Q: A tryptophan sits on a strand of this SinR family protein, at a site bordered by helices and a short loop. What are the sequences of the target and the nanobody facing it?

Target: MTKYLVSYDLSRPGQDYSKLIEHMKSYGTWAHPLKSVWVIVTTKTAVAVRNDASAYLDANDKILVVELGHPAAWRGLSDELTQWLKNNL

Starting nanobody: QVQLQESGGGLVQAGGSLRLSCAASGRTFSKLHFGWFRKAPGKEREFVAAIVGAFDNTYYADSVKGRFAFSRDNAKNTVYLQMNSLKPEDTAVYYCVAVIPEFFSADNESSYKYWGQGTQVTVSS

In silico complex, binder last:
Amino acid sequence: MTKYLVSYDLSRPGQDYSKLIEHMKSYGTWAHPLKSVWVIVTTKTAVAVRNDASAYLDANDKILVVELGHPAAWRGLSDELTQWLKNNL
Amino acid sequence: QVQLQESGGGLVQAGGSLRLSCAASGRTFSKLHFGWFRKAPGKEREFVAAIVGAFDNTYYADSVKGRFAFSRDNAKNTVYLQMNSLKPEDTAVYYCVAVIPEFFSADNESSYKYWGQGTQVTVSS
């Protein structure tokens, strides 16, 4: 199982990205701590994660997938999400 | 508010098959993530399977992978666990579980808000 941060820039604000959001929620372990940032845990490679998400992006959208290391810190997240992060990072 | 009703448990010989059903009441069926956990005598509850998201991705415990298949029927507001090649070690009370998640870990029972009352599966040798 590998932990990824997935971040995207969507070039057309106001376009309907609900299918991208549904896709991100289809991983077995996920959180959505920031508007354009997800944490997921999966057996897939970073390339596979990028490729699968790209089905829901247009040609001008940007995406970054990075494997997460050990140290992590955050501010301004709910207590419930904080507990999730402690359990999964 | 979601209520879950399991059915389809029973007695079966080793090598046999059963299909568990879990009917969900409420208006949010399509938003639910579903799972199955089981409790055998003398053991802690353990994860069996999950079906998640709008694309019905499935996840399985290693002990059931390849033998069990989880599916969803949105028209009937019901999920199914097809259990094949059953073994005596599969004997347990099986619980249907569900959540509308804001974050999620499929194999962690604390992820799930709604729990059924359980259905007994007994596999005889």
């Amino acid at each position: 199982m590998t932990k990824y941060l997935v971040s995207y820039d969507l070039s057309r604000p106001g376009q309907d990205y609900s299918k991208l959001i549904e896709h991100m929620k289809s991983y077995g372990t996920w959180a959505h701590p920031l508007k354009s940032v997800w944490v997921i845990v999966t057996t897939k490679t970073a390339v596979a994660v990028r490729n699968d998400a790209s089905a829901y992006l247009d040609a001008n959208d940007k995406i970054l997938v990075v494997e997460l290391g050990h140290p992590a810190a955050w501010r301004g997240l709910s207590d419930e999400l904080t507990q999730w992060l402690k359990n999964n990072l | 508010q979601v209520q879950l009703q399991e059915s389809g448990g029973g007695l079966v010989q080793a090598g046999g098959s059963l299909r568990l059903s879990c009917a969900a009441s409420g208006r949010t069926f399509s938003k639910l993530h579903f799972g199955w956990f089981r409790k055998a005598p003398g053991k802690e509850r353990e994860f069996v399977a999950a079906i998640v998201g709008a694309f019905d991705n499935t996840y399985y415990a290693d002990s059931v992978k390849g033998r069990f298949a989880f599916s969803r029927d949105n028209a009937k507001n019901t999920v199914y666990l097809q259990m094949n090649s059953l073994k005596p070690e599969d004997t347990a009370v099986y619980y249907c579980v569900a959540v509308i998640p804001e974050f999620f870990s499929a194999d962690n029972e604390s992820s799930y808000k709604y729990w059924g009352q359980g259905t007994q599966v007994t596999v005889s040798s």

A: That residue is the target's Trp30, numbering sequentially along each chain. The nanobody's CDR3 lies against it and the helix carrying Glu80 and Trp84, while CDR2 covers the target from Glu22 to Gly28. All structures and binding outcomes here are computational estimates, with nothing measured.

Q: What does the replacement F104Y do in CDR3?

A: Predicted binding is stronger, making this the best design so far. Like phenylalanine, tyrosine rests against the target's Gly28 and Trp30, and its backbone hydrogen-bonds to Trp84 and the backbone of Trp30. The added hydroxyl has no evident partner, so the contacts leave the gain unexplained.

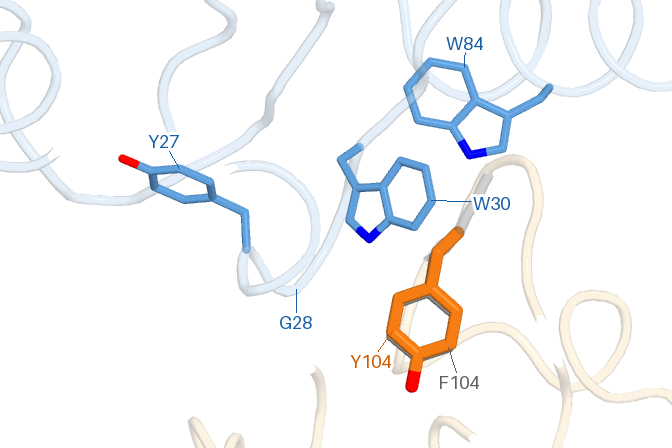
F104Y beside the target's Gly28, Trp30 and Trp84, with the old side chain gray, the new one orange and target residues blue. These views use one predicted model apiece and draw its polar contacts as dashes; the discussion ignores those that don't recur across predictions.

Q: What about Y104I?

A: It is strongly disfavored by the calculation, and no reliable binding arrangement emerges. Isoleucine is hydrophobic, but its branched shape probably cannot cover Gly28 and Trp30 as a flat ring does.

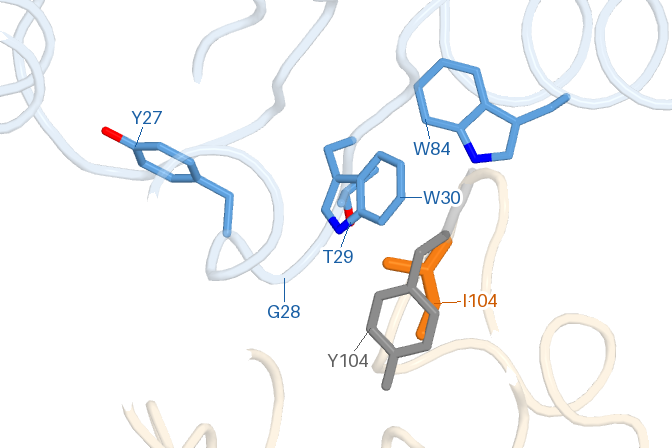
Y104I with the target's Gly28, Thr29 and Trp30.

Q: And Y104G?

A: Predicted affinity is far lower, and the nanobody's placement becomes uncertain. Glycine could still offer backbone hydrogen bonds, but it removes the packing and may loosen the loop that presents them.

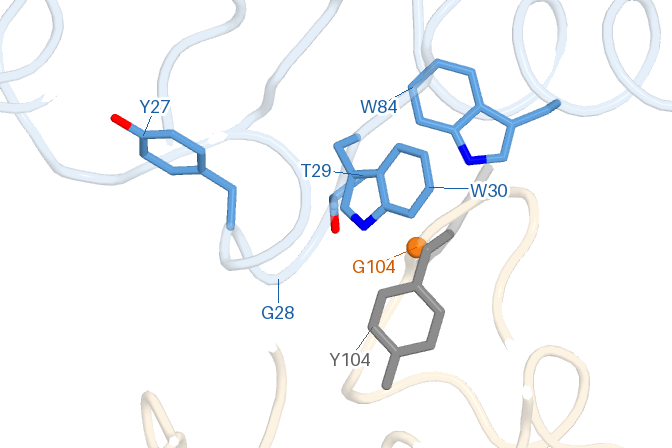
Y104G near the target's Gly28, Trp30 and Trp84.

Q: Next door, how does F103M fare?

A: The modelled interaction gets stronger, and Met103 is kept. It touches the same target residues as phenylalanine: Ala31, Glu80, Leu81 and Trp84. A flexible, nonpolar chain may fit this largely hydrophobic patch more comfortably than a rigid ring.

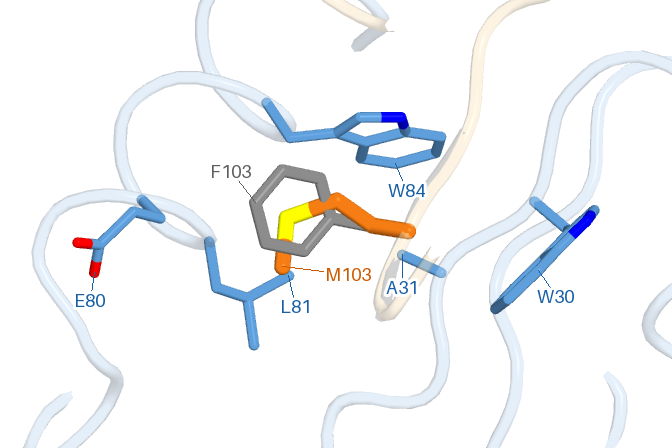
F103M among the target's Ala31, Glu80, Leu81 and Trp84.

Q: What happens with P101V, also in CDR3?

A: It is predicted to be highly deleterious. Pro101 lies against the target's Trp30, whereas the valine design has no dependable docking position. Proline stacks well on aromatic rings and restricts the backbone, and either property could matter here.

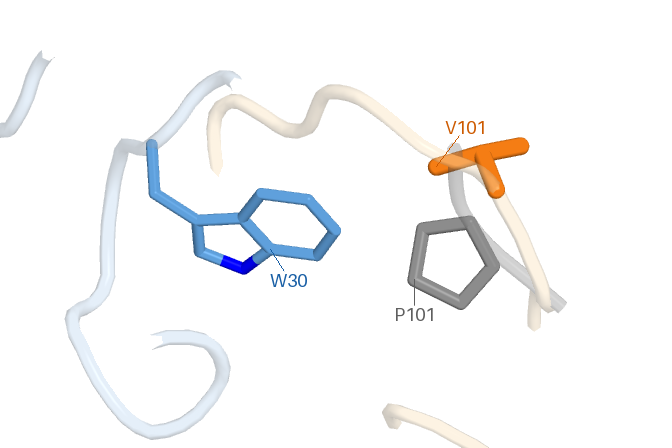
P101V beside the target's Trp30.

Q: How does Y104D+S105F+A106E do?

A: Predicted binding is much weaker, with no convincing complex. Besides removing Tyr104's ring, it enlarges Ser105, which only grazes the target in the best design so far. It also puts a charge in place of Ala106, which nestles against the target's Gly28 with a backbone hydrogen bond. The effects cannot be separated.

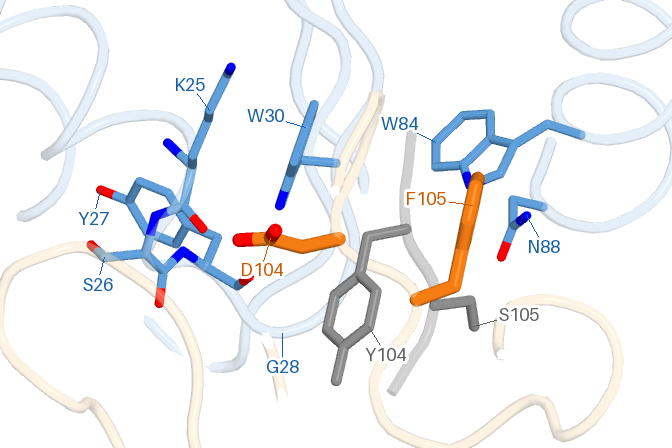
Y104D+S105F, laid onto the earlier design's pose, near the target's Gly28, Trp30, Trp84 and Asn88.

Q: What does Y104F give now that Met103 is present?

A: The modelled interaction gets weaker, so tyrosine stays. Phenylalanine preserves the packing on Gly28 and Trp30 and the backbone hydrogen bonds. A ring appears sufficient to hold the arrangement, though the contacts do not show why tyrosine is preferred.

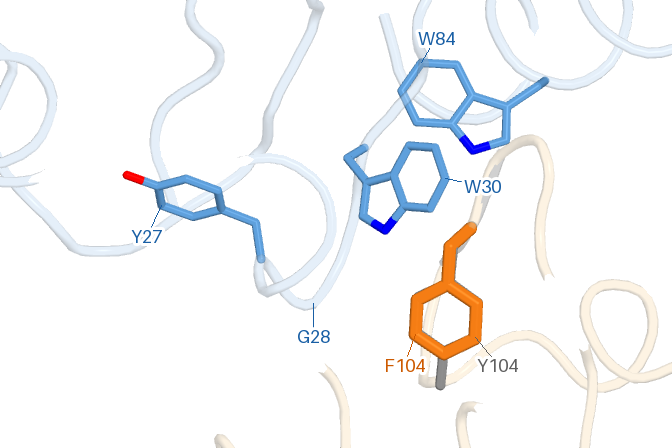
Y104F against the target's Gly28, Trp30 and Trp84.

Q: And P101L?

A: The calculation disfavors it heavily. Proline's contact with Trp30 gives way to an uncertain placement of the nanobody. Since leucine is also nonpolar, hydrophobicity alone seems insufficient here.

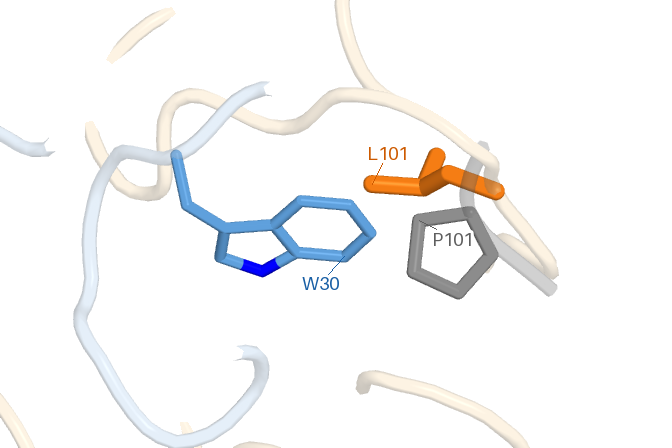
P101L next to the target's Trp30.

Q: What is the result of Y104V?

A: Predicted affinity falls sharply, and no trustworthy pose is found. Valine, like isoleucine, branches close to the backbone and lacks a broad face to lay over Gly28 and Trp30.

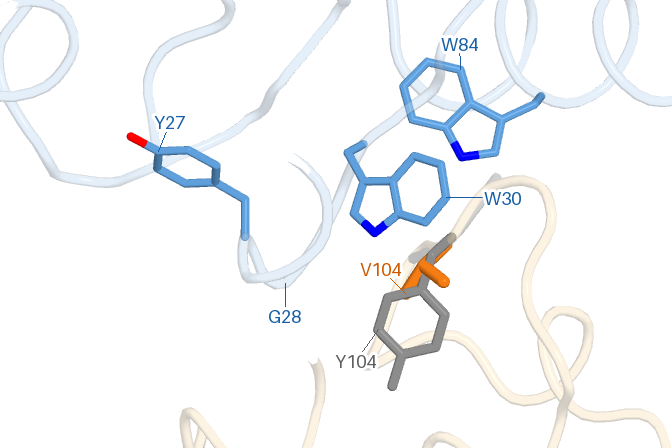
Y104V with the target's Gly28, Trp30 and Trp84.

Q: In CDR2, what does G53A do?

A: It is predicted to be beneficial, and Ala53 joins Met103 and Tyr104 in the best design so far. Neither glycine nor alanine touches the target consistently. The methyl group might steady CDR2, but no contact accounts for the gain.

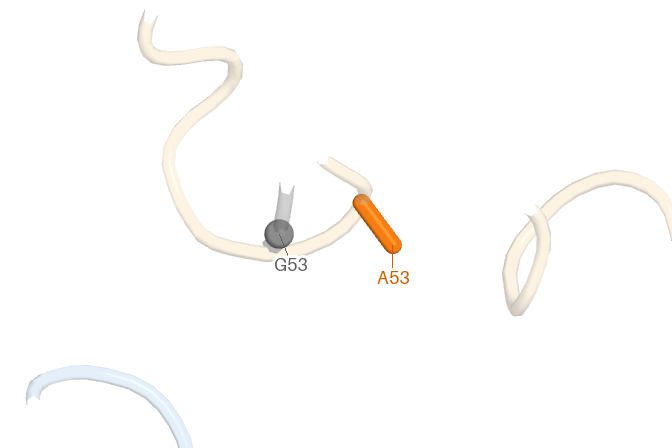
G53A, with no target residue close enough to be drawn.

Q: How about Y104R?

A: Predicted binding is far weaker, and the complex is no longer well defined. Arginine has a flat tip, but it is charged and sits on a flexible chain, probably a poor substitute for a ring against Gly28 and Trp30.

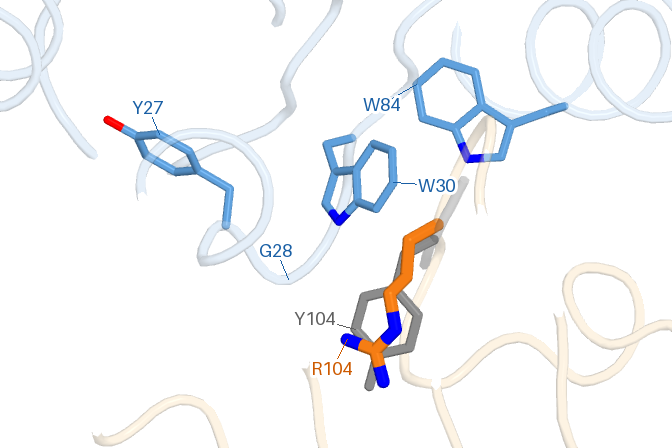
Y104R near the target's Gly28, Trp30 and Trp84.

Q: What follows from Y59E, on the CDR2 side?

A: The modelled interaction gets much weaker. Tyr59 packs against the target's Tyr27 and Gly28 and hydrogen-bonds to the backbone of Ser26 and Gly28. Glutamate keeps only the bond to Gly28, which suggests that a polar contact cannot make up for the ring.

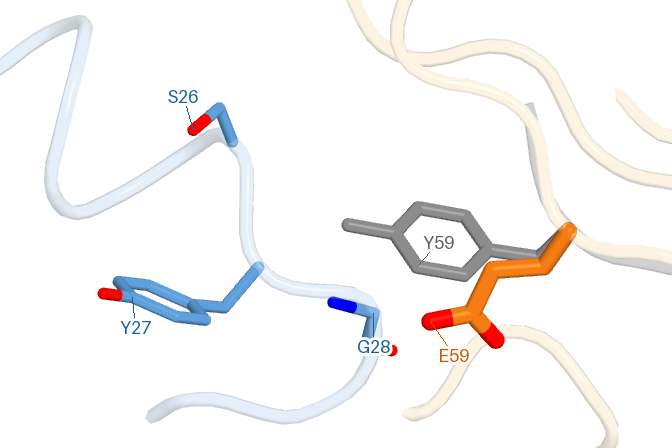
Y59E beside the target's Ser26, Tyr27 and Gly28.

Q: And V52G?

A: Predicted affinity is lower, so valine remains. Val52 leans on the target's Ser26, a contact glycine loses. The nanobody's Asn57 now packs against Ser26 but gives up a hydrogen bond to it, so valine may also help position its neighbors.

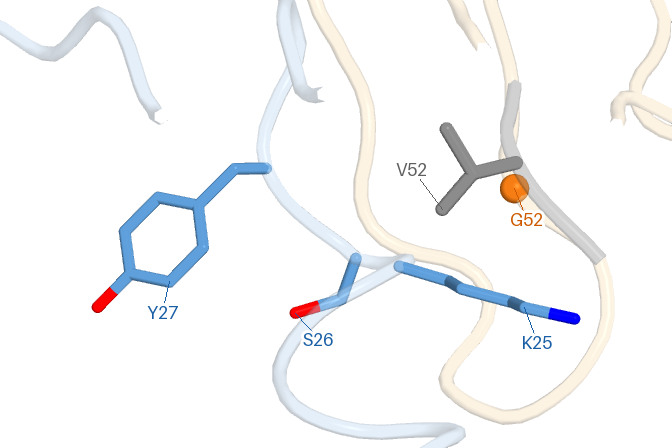
V52G near the target's Lys25, Ser26 and Tyr27.

Q: What does Y104F do with Ala53 in place?

A: This time it is strongly disfavored by the calculation. The packing on Gly28 and Trp30 and the backbone hydrogen bonds again survive, so the contacts do not explain the larger penalty.

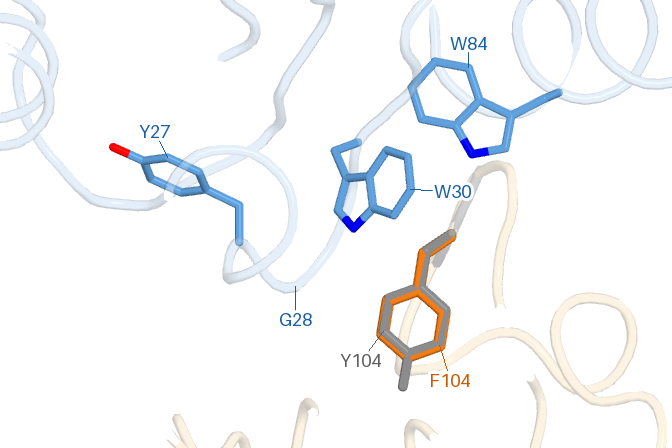
Y104F alongside the target's Gly28, Trp30 and Trp84.

Q: How does H33N+Y59F+E102R fare, spanning all three CDRs?

A: Predicted binding is stronger, and all three replacements are carried forward. Glu102 only brushed the target's Trp30, whereas Arg102 forms a salt bridge with the target's Glu80. Phe59 keeps the packing on Tyr27 and Gly28 without tyrosine's hydrogen bonds. His33 was by now only skimming Lys25 and Trp30, and Asn33 makes no lasting contact.

Elsewhere, the nanobody's Ala54 gains contact with Ser26, its Phe55 leaves the target's Tyr56, and its Asn57 loses a hydrogen bond to Ser26. The salt bridge is a plausible contributor, but no single replacement can be credited.

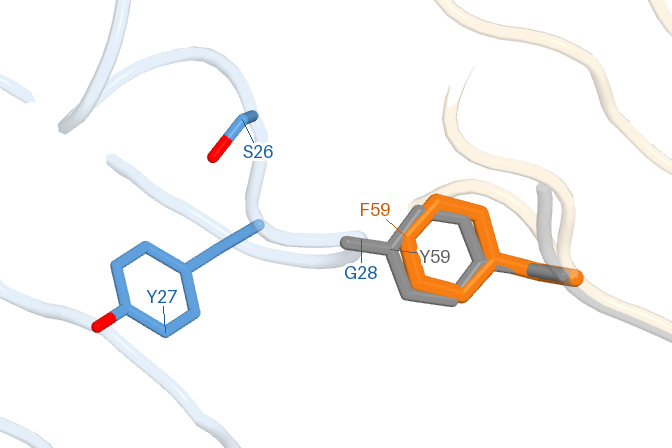
Y59F with the target's Ser26, Tyr27 and Gly28.

Q: What about F59S?

A: It is predicted to be severely deleterious. Phenylalanine covers the target's Tyr27 and Gly28, while the small serine makes no stable contact. Together with the glutamate result, this points to a need for the ring.

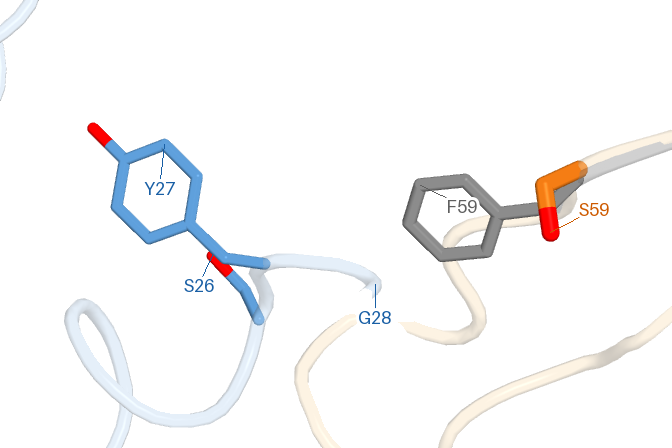
F59S near the target's Ser26, Tyr27 and Gly28.

Q: And F55K+P101L+S105T?

A: Predicted affinity is much lower, and the docking becomes unreliable. The design gives up Phe55's packing on the target's Glu22, His23 and Ser26, removes proline from Trp30 and alters the marginal Ser105. P101L was very damaging alone in an earlier design, so little can be inferred about the other two.

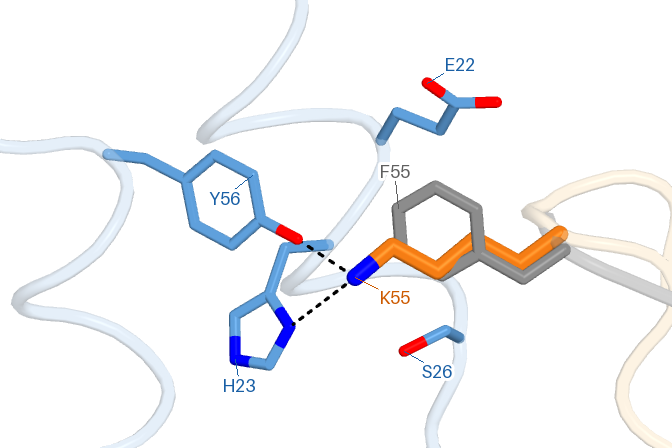
F55K among the target's Glu22, His23, Ser26 and Tyr56.

Q: What does P101R do?

A: The modelled interaction gets far weaker. Arg101 forms a salt bridge with the target's Glu80, but Arg102 loses its own, and the packing on Trp30 disappears. One bridge merely replaces another, apparently at the cost of proline's fit.

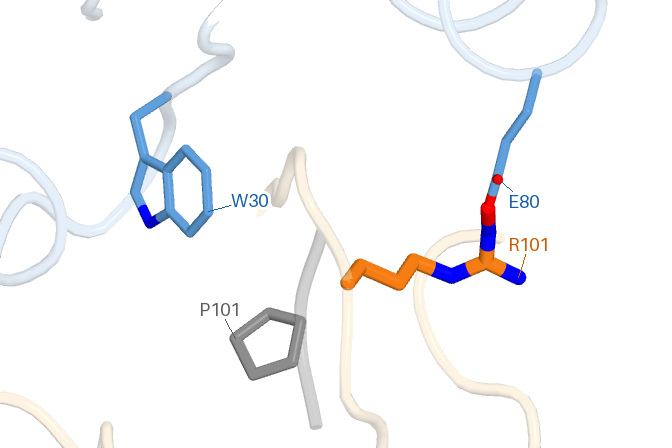
P101R with the target's Trp30 and Glu80.

Q: Which design is best overall?

A: It is the one carrying H33N+G53A+Y59F+E102R+F103M+F104Y. Its predicted binding is far stronger than the starting nanobody's, and its interface is modelled with confidence.

Final nanobody: QVQLQESGGGLVQAGGSLRLSCAASGRTFSKLNFGWFRKAPGKEREFVAAIVAAFDNTFYADSVKGRFAFSRDNAKNTVYLQMNSLKPEDTAVYYCVAVIPRMYSADNESSYKYWGQGTQVTVSS

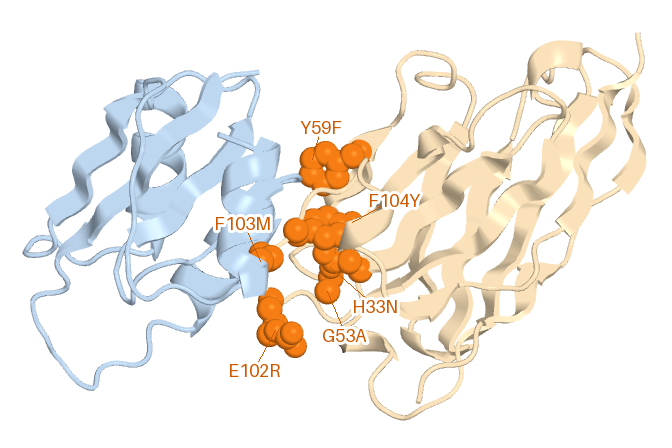
The whole final complex, with the target pale blue, the nanobody pale orange and side chains that differ from the start as orange spheres.

Q: What does this target want from a binder?

A: The predictions favor rings against the target's stretch from Tyr27 to Trp30: proline at nanobody position 101, tyrosine ahead of phenylalanine at 104, and an aromatic residue at 59. Backbone hydrogen bonds from Tyr104 and Ala106 accompany this packing. Methionine is preferred to phenylalanine at 103, against Ala31, Leu81 and Trp84. Arginine at 102 complements the target's Glu80, though its benefit is not isolated.

In CDR2, the calculation prefers valine at 52 and alanine at 53 over glycine, while Ala54, Phe55 and Asn57 meet the helix ending at Ser26. The predictions argue against small, branched or charged residues at 104, serine or glutamate at 59, and giving up Pro101, even for a salt bridge.